The target was osmotically inducible protein Y: MKWDTAIPSDAVKAKVEKGWVTLTGEVDWHYQQDATAYDVRGLWGVVGVSNEITIKPRPNTSKIRDDIIVALDRSWFDPATINVTAQGGKVKLTGNVKSWYERDEATAAAWAAAGTTNVENDIAVI

The starting binder was an antibody Fv: VH: QVQLVQSGAEVKKPGASVKVSCKAFGYNFIYYYIHWVRQAPGQGLEWVGWILPMNGLTNYAQKFQGRVTMTRDTSISTAYMELSRLRSDDTAVYYCARLDYWFAGFDIWGQGTMVTVSS VL: DIQMTQSPSSVSASVGDRVTIACRASESIRNKFNWYQQRPGKAPQLLIYAASNLHSGVPSRFSGSGSGTDFTLTINSLQPEDFATYYCQQVARPSSTFGGGTKLEIK

This is the structural model for those sequences.
């Protein structure tokens, strides 16, 4: 069975036991991790899916931080009060915003950046 | 390939409801806002609202408050817009679109769903 | 809500002409502003983002300018494929709004 062409075919392995599928491997992006589980969940006979695919850490921490800063600068709110730090794909957001959806947008933008593997949102809503 | 695929055309009577689906492919559905925009025949674009699939939060244009409900099913990467108490001036093509953070703009649009409300 | 006022509502021009379309926001929106092109029967396509940046694949004959409340879209050498309706959009608030549109007709 052919996999979604957006996902490298040799990056992911599937193990099937009585309709339970366990996915393992390493991909570059969070959407690839999710897309693989989505594709498998739609197959006939699948009872459940364990998604154990990992996201490849980016070696350039400053690139991750800079990408998130660019995304926030283009948002609906003034991001000057948000601080972004990144360490091996682990992103921490601090500072303050005026609303919960500004806070949630910051989390979503951080996860959308290439190489993000974890997001800690410590932004205060004031 | 990143794309949004919408459900097919609907014909409804005044007073009914319609639910339009928008299925996302090729990206992480939960982290990107899905906006809904409609266009009546021969008219301009009208913003309806958005949903953030990550947490289900929504924001609706004032005109639609109380008549529109936006939901999602993250297990199938699908967003929904339901419009109730339909009237003839709700006849329009309804688009879903993804907000891209880098552009702060709608870089990917669904093909549109024609909703016709007629007696 | 921020109102976006486009002018003119339609314009007729010849291939090779320079065309300018205006959009005004009712409040300052800095550069939280986009242009879309919509060809007949098609979904809109992002043309210009952050007031002045061309989206991927957009020909260099298109340009955008402005900041604050007054924005313009310019097509420097009009081509037959530029027949379309153009919409401005503000993204400065959680509730977005579009301008009324400008229909560009090629003579």
């Amino acid at each position: 069975m052919k996999w979604d062409t957006a996902i490298p075919s040799d990056a992911v392995k599937a193990k099937v036991e009585k309709g339970w599928v366990t996915l393992t491997g390493e991909v570059d992006w969070h959407y690839q991790q999710d897309a693989t589980a989505y594709d498998v969940r739609g197959l006939w006979g699948v009872v459940g899916v364990s998604n154990e695919i990992t996201i490849k850490p980016r070696p350039n921490t400053s690139k991750i931080r800079d990408d998130i800063i660019v995304a926030l600068d283009r948002s609906w709110f003034d991001p000057a009060t948000i601080n972004v730090t990144a360490q091996g794909g682990k992103v921490k957001l601090t500072g303050n915003v005026k609303s919960w959806y500004e806070r949630d947008e910051a989390t979503a933008a951080a996860w959308a950046a290439a190489g993000t593997t974890n997001v800690e949102n410590d932004i205060a809503v004031i | 390939q990143v794309q949004l695929v919408q459900s097919g055309a609907e014909v409804k009577k005044p007073g009914a409801s319609v639910k339009v689906s928008c299925k996302a492919f090729g990206y992480n559905f939960i982290y990107y806002y899905i906006h809904w925009v409609r266009q009546a025949p021969g008219q301009g674009l009208e913003w309806v609202g958005w949903i953030l699939p990550m947490n289900g939060l929504t924001n609706y244009a004032q005109k639609f408050q109380g008549r529109v409900t936006m939901t999602r099913d993250t297990s199938i990467s699908t967003a929904y817009m339901e419009l109730s108490r339909l009237r003839s001036d709700d006849t329009a093509v309804y688009y879903c679109a993804r907000l891209d953070y880098w552009f702060a703009g709608f870089d990917i649009w669904g093909q549109g769903t024609m909703v016709t409300v007629s007696s | 809500d921020i109102q976006m006022t486009q002018s003119p509502s339609s314009v007729s021009a010849s291939v090779g002409d320079r065309v300018t379309i205006a959009c005004r926001a009712s409040e300052s929106i800095r550069n939280k502003f986009n242009w879309y092109q919509q060809r007949p029967g098609k979904a809109p396509q992002l043309l210009i983002y952050a007031a002045s940046n061309l989206h991927s694949g957009v020909p260099s004959r298109f340009s955008g300018s402005g900041s604050g409340t007054d924005f313009t879209l310019t097509i420097n050498s009009l081509q037959p494929e530029d027949f379309a309706t153009y919409y401005c959009q503000q993204v400065a608030r959680p509730s977005s709004t579009f301008g009324g549109g400008t229909k560009l007709e090629i003579k």

The site lay mainly on two helical stretches of the target, around V70–R74 and Y101–A112, and on the loop carrying S75 and W76. Heavy-chain CDR-H3 reached both helices, CDR-H1 and CDR-H2 lined the second, and the light chain met the loop. Residues are numbered sequentially along each chain.

All complexes were modeled, so every binding outcome is a prediction rather than a measurement. Each step was compared with the parent, the best design up to that point.

## Step 1: heavy-chain Y33→H

Heavy-chain Y33, in CDR-H1, rested against target E105. Histidine made for an essentially unchanged binder in the prediction, and the parent stayed. The pose shifted: H33 hydrogen-bonded to target E105, heavy-chain W102 reached target D67, and heavy-chain L52 left target D104. These gains and losses may have canceled.

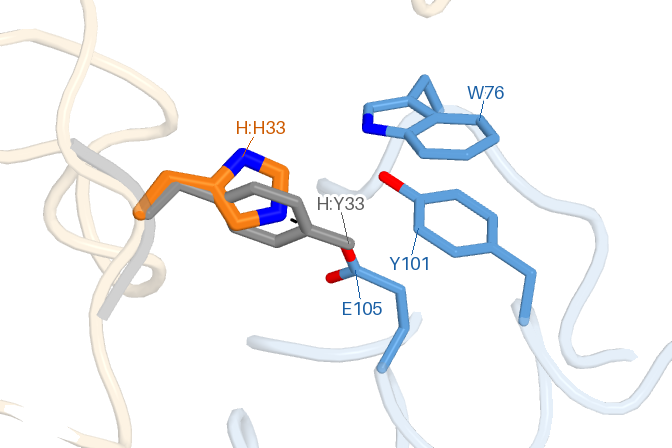
Heavy-chain Y33→H, with the old binder laid onto the new pose, the old side chain gray, the new one orange, and target W76, Y101 and E105 blue. Dashes in these pictures mark polar contacts in a single prediction; the discussion ignores those that don't recur across predictions.

## Step 2: light-chain V91→L

Light-chain V91, in CDR-L3, only grazed target W76. The leucine variant showed better predicted binding and became the parent. Leucine made just as little contact, but heavy-chain W102 gained a hydrogen bond to the target's D67 backbone and packing against A71 and A112. Light-chain K32 lost its bond to the target's S75 backbone. The larger side chain probably acted indirectly, helping to seat CDR-H3.

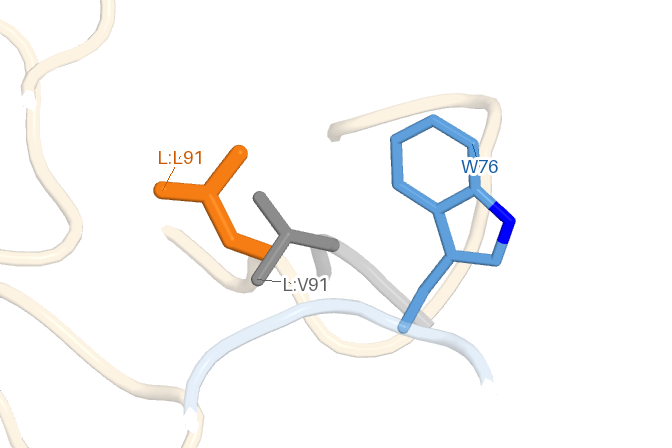
Light-chain V91→L beside target W76.

## Step 3: heavy-chain W102→Y

Heavy-chain W102, in CDR-H3, lay against target V70, A71, A112 and A113. Its side chain hydrogen-bonded to the target's D67 backbone, and its own backbone to target R74. Tyrosine reduced predicted binding and was dropped. No reliable pose emerged, but a phenol probably could not reproduce the indole's breadth and hydrogen-bond geometry.

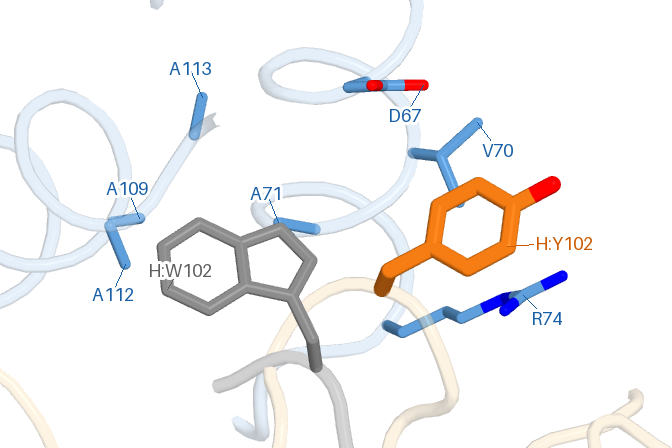
Heavy-chain W102→Y among target D67, V70, A71, R74, A112 and A113.

## Step 4: heavy-chain A104→E

Heavy-chain A104, in CDR-H3, sat against target R74. Versus the parent, the glutamate variant was predicted to bind far worse, so alanine stayed. A salt bridge might have seemed plausible, but the complex could not be modeled with confidence. Perhaps there was no room for a long, charged side chain.

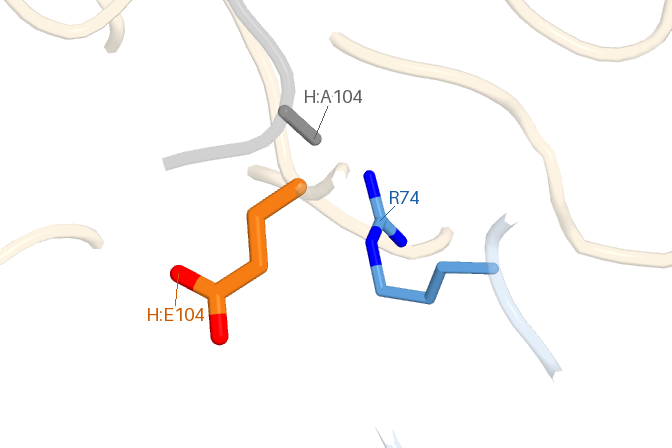
Heavy-chain A104→E beside target R74.

## Step 5: heavy-chain F103→T

Heavy-chain F103, in CDR-H3, made only glancing contact with target R74. Threonine was predicted to strengthen binding greatly and was carried forward. It too only brushed R74, while light-chain K32 regained its bond to the target's S75 backbone and heavy-chain Y33 lost a contact with target W76. Those changes hardly explain so large a gain; a small, branched residue may have suited the loop's conformation.

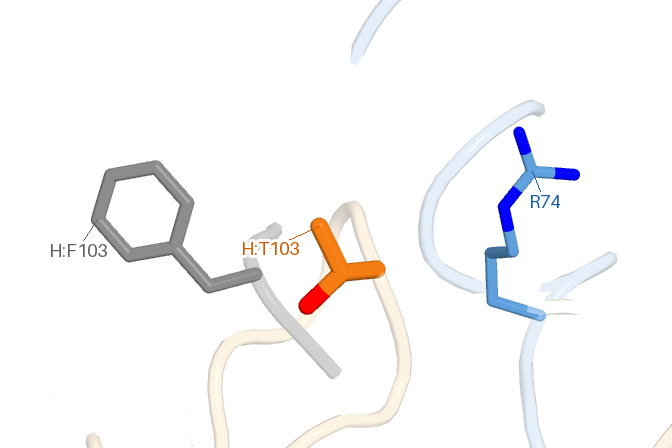
Heavy-chain F103→T beside target R74.

## Step 6: heavy-chain Y31→S

Heavy-chain Y31, in CDR-H1, covered target A108, W111 and A112. Serine made for a far worse predicted binder and was discarded. It touched the same residues, and elsewhere the heavy-chain Y27 backbone bonded to target Y31 and heavy-chain W102 packed against target D67. Still, serine presumably buried much less of this hydrophobic patch than the ring had.

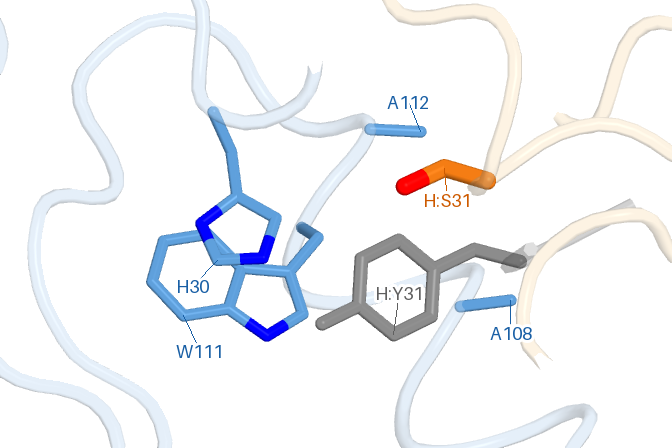
Heavy-chain Y31→S with target H30, A108, W111 and A112.

## Step 7: heavy-chain N28→S

Heavy-chain N28, in CDR-H1, had no persistent target contact in the parent. The serine variant showed about the same predicted binding and was not kept. S28 did touch target Y31, but this peripheral contact apparently contributed little.

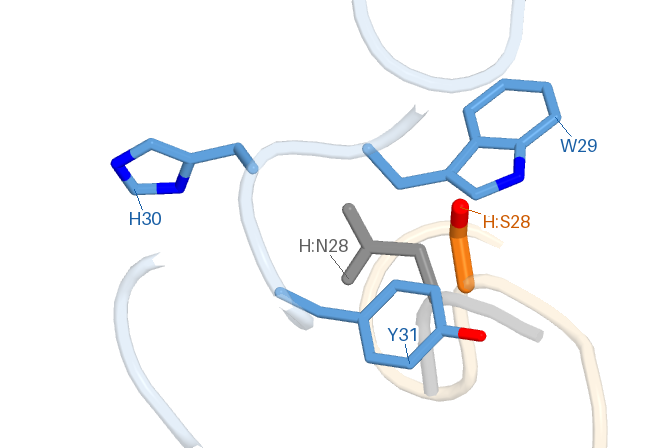
Heavy-chain N28→S near target W29, H30 and Y31.

## Step 8: heavy-chain N55→S and light-chain P94→L

Heavy-chain N55, in CDR-H2, hydrogen-bonded to target D104, while light-chain P94, in CDR-L3, leaned on target W76 and Y101. Together, serine and leucine boosted predicted binding, and both entered the parent. Each kept its predecessor's contacts. Leucine may have fitted the aromatic pair more closely, or serine may have made its bond with less strain, but neither edit was tested alone.

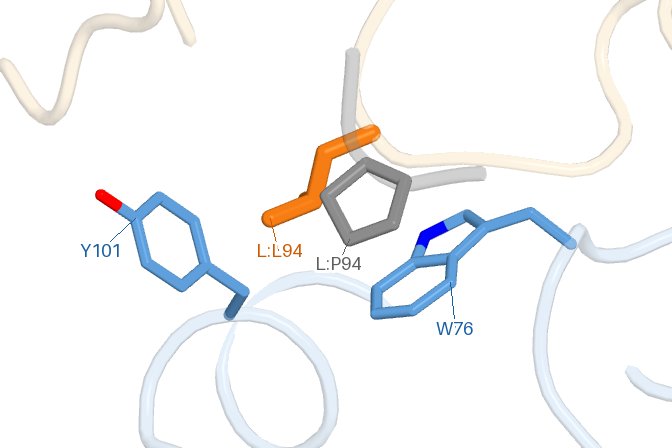
Light-chain P94→L with target W76 and Y101.

## Step 9: heavy-chain W102→F

Heavy-chain W102 still bridged the two helices and bonded to the target's D67 backbone. The phenylalanine variant was predicted to bind worse than the parent and was set aside. F102 kept the packing with target V70 and the backbone bond to R74, but lost target D67, A71, A112 and A113. Aromatic character alone seemed insufficient without the indole's reach and NH donor.

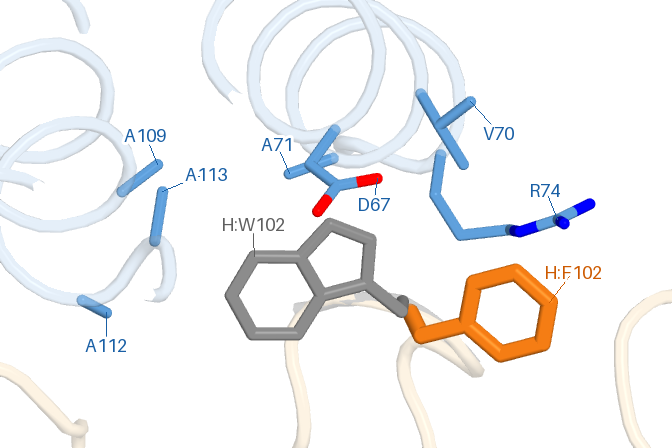
Heavy-chain W102→F among target D67, V70, A71, R74, A112 and A113.

## Step 10: heavy-chain Y101→L

Heavy-chain Y101, in CDR-H3, lay across target A71, A108, A109 and A112. Leucine was predicted to weaken binding sharply, so tyrosine stayed. L101 merely skimmed those alanines and target R74, and heavy-chain L52 lost target A108. Heavy-chain Y33 and W50 picked up target W76, and the heavy-chain T58 backbone bonded to target Y101, without compensating. The alanines probably formed a shallow floor best covered by a broad, flat ring.

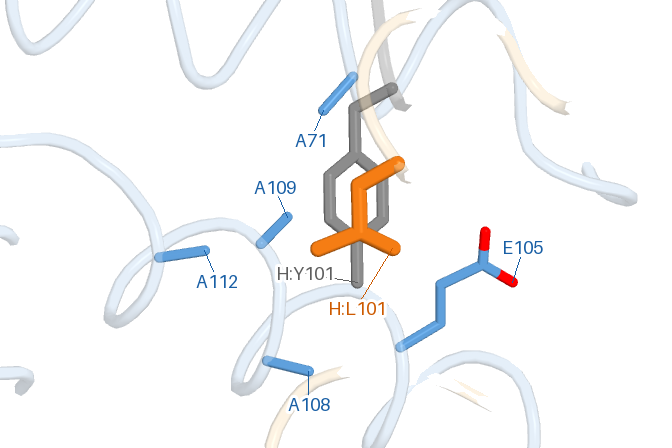
Heavy-chain Y101→L with target A71, E105, A108, A109 and A112.

## Step 11: light-chain L91→I

Light-chain L91 had only marginal contact with target W76. Isoleucine made for a comparable binder in the prediction, and leucine was retained. The contact remained marginal, consistent with aliphatic bulk mattering more here than the position of the branch.

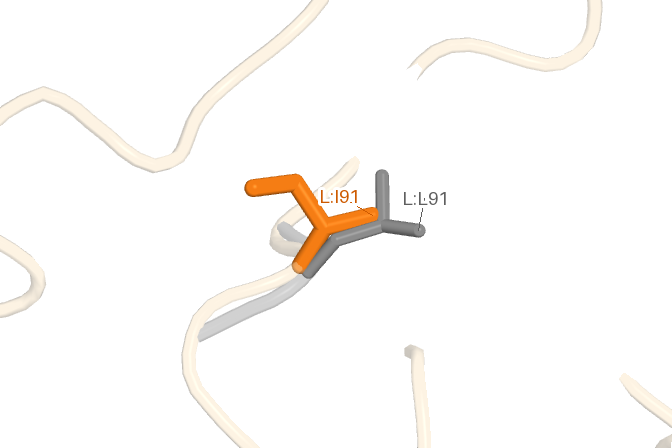
Light-chain L91→I, with no target residue close enough to be drawn.

## Step 12: heavy-chain Y101→P

Proline replaced the heavy-chain tyrosine that covered the target's alanine patch. This variant showed far poorer predicted binding and was dropped. P101 scarcely reached target V70, A71 and R74, and lost A108, A109 and A112, although heavy-chain W50 gained target W76. Losing the aromatic face was the likely cost, perhaps compounded by proline's constraint on the backbone.

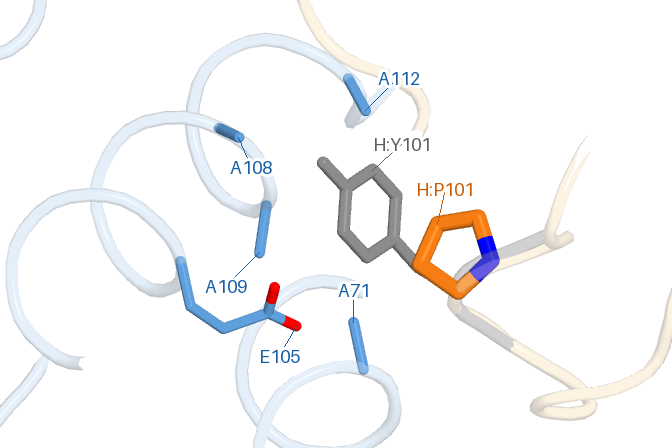
Heavy-chain Y101→P with target A71, E105, A108, A109 and A112.

## Step 13: heavy-chain L52→Y

Heavy-chain L52, in CDR-H2, fitted against target D104 and A108. Tyrosine greatly reduced predicted binding, and the parent stood. The model gave no dependable pose from which to read contacts. A longer, rigid side chain may have crowded the helix where leucine already reached it.

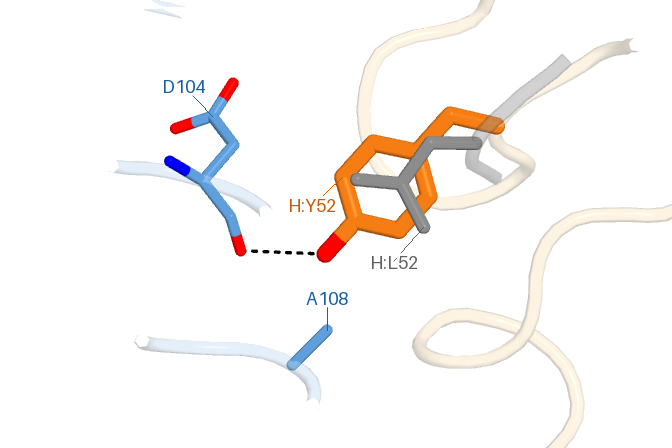
Heavy-chain L52→Y beside target D104 and A108.

## Step 14: heavy-chain L57→N and light-chain A92→S

Heavy-chain L57, in CDR-H2, packed against target Y101, and light-chain A92, in CDR-L3, grazed target W76. Versus the parent, the double variant was predicted to bind worse, and neither edit was kept.

N57 held on to target Y101 and hydrogen-bonded to target D104. The S92 backbone bonded to target W76, which light-chain R93 now touched too. However, heavy-chain S55 lost its bond to target D104, light-chain K32 its bond to the target's D73 backbone, and light-chain L94 its packing with W76. The new interactions seemed to displace more useful ones, though the cost could not be assigned to either edit.

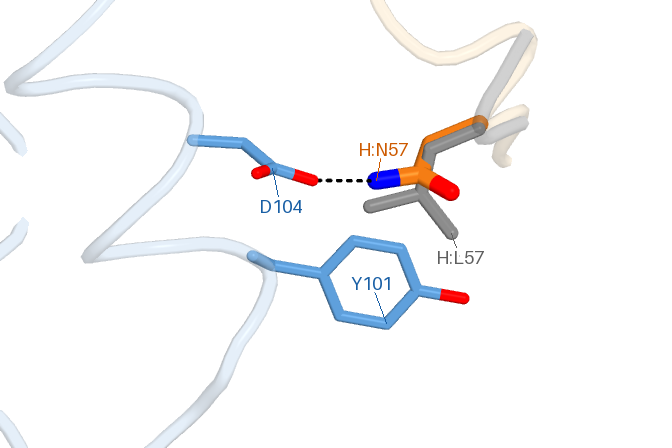
Heavy-chain L57→N with target Y101 and D104.

## Step 15: heavy-chain Y101→V

Valine took the place of heavy-chain Y101 over target A71, A108, A109 and A112. The edit was predicted to weaken binding severely and was not adopted. The pose was too uncertain to interpret, but valine, like leucine and proline, presumably could not span the patch.

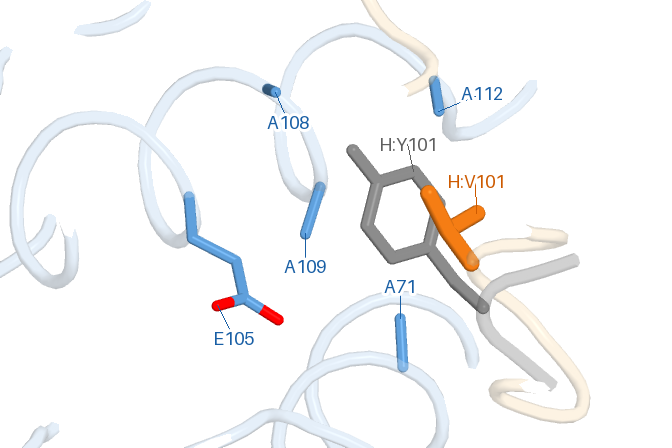
Heavy-chain Y101→V with target A71, E105, A108, A109 and A112.

## Step 16: heavy-chain N28→S and W102→Y

Heavy-chain N28 lacked a stable target contact, whereas W102 engaged both helices. Serine and tyrosine together made for a far worse predicted binder, and the parent remained. S28 touched target Y31, and light-chain Y49 gained target R74. Y102 kept target V70 and the backbone bond to R74 but, like phenylalanine, lost D67, A71, A112 and A113. Tryptophan's removal was the likelier cause, since on earlier parents N28→S alone had been neutral and W102→Y alone unfavorable.

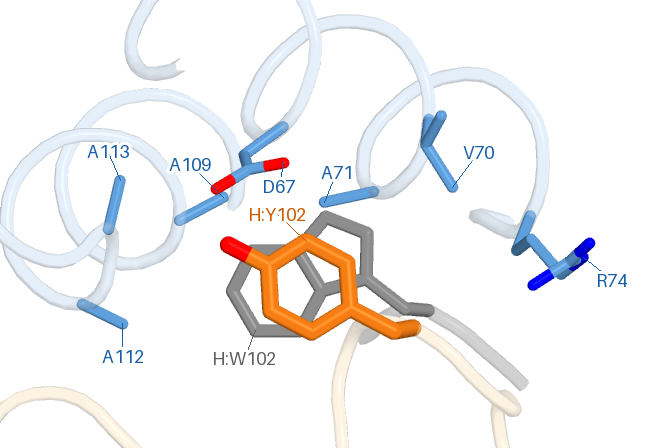
Heavy-chain W102→Y among target D67, V70, A71, R74, A112 and A113.

## The design and its interface

The best design overall came from step 8 and carried heavy-chain N55→S and F103→T with light-chain V91→L and P94→L. It was predicted to bind far better than the start, with a confidently modeled interface.

Its sequence was: VH: QVQLVQSGAEVKKPGASVKVSCKAFGYNFIYYYIHWVRQAPGQGLEWVGWILPMSGLTNYAQKFQGRVTMTRDTSISTAYMELSRLRSDDTAVYYCARLDYWTAGFDIWGQGTMVTVSS VL: DIQMTQSPSSVSASVGDRVTIACRASESIRNKFNWYQQRPGKAPQLLIYAASNLHSGVPSRFSGSGSGTDFTLTINSLQPEDFATYYCQQLARLSSTFGGGTKLEIK

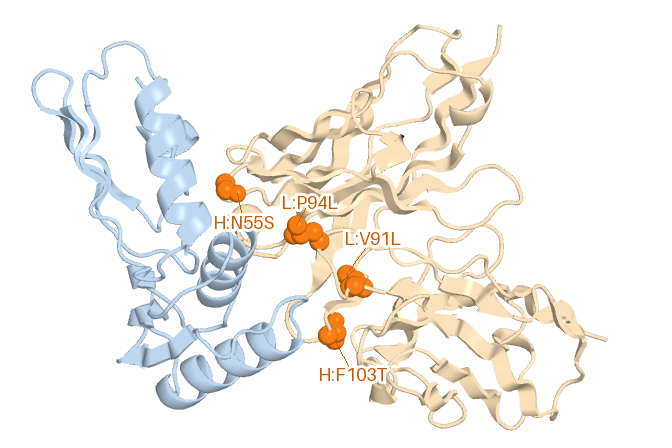
The whole final complex, with the target pale blue, the binder pale orange and the side chains that differ from the start as orange spheres.

The predictions favor large aromatics over this target's alanine-rich helices. On the heavy chain, that means Y101 across the alanine patch, W102 bridging the helices and bonding to the target's D67 backbone, and Y31 over target A108, W111 and A112. Beside these, they favor keeping heavy-chain A104 small against target R74 and L52 aliphatic against target D104 and A108.

At positions with little direct contact, they prefer threonine to phenylalanine at heavy-chain 103, and leucine or isoleucine to valine at light-chain 91. Heavy-chain S55, bonding to target D104, and light-chain L94, against target W76 and Y101, are favored as a pair. The predictions argue against shrinking the key aromatics, enlarging their close-fitting neighbors, or adding hydrogen bonds at the expense of existing contacts.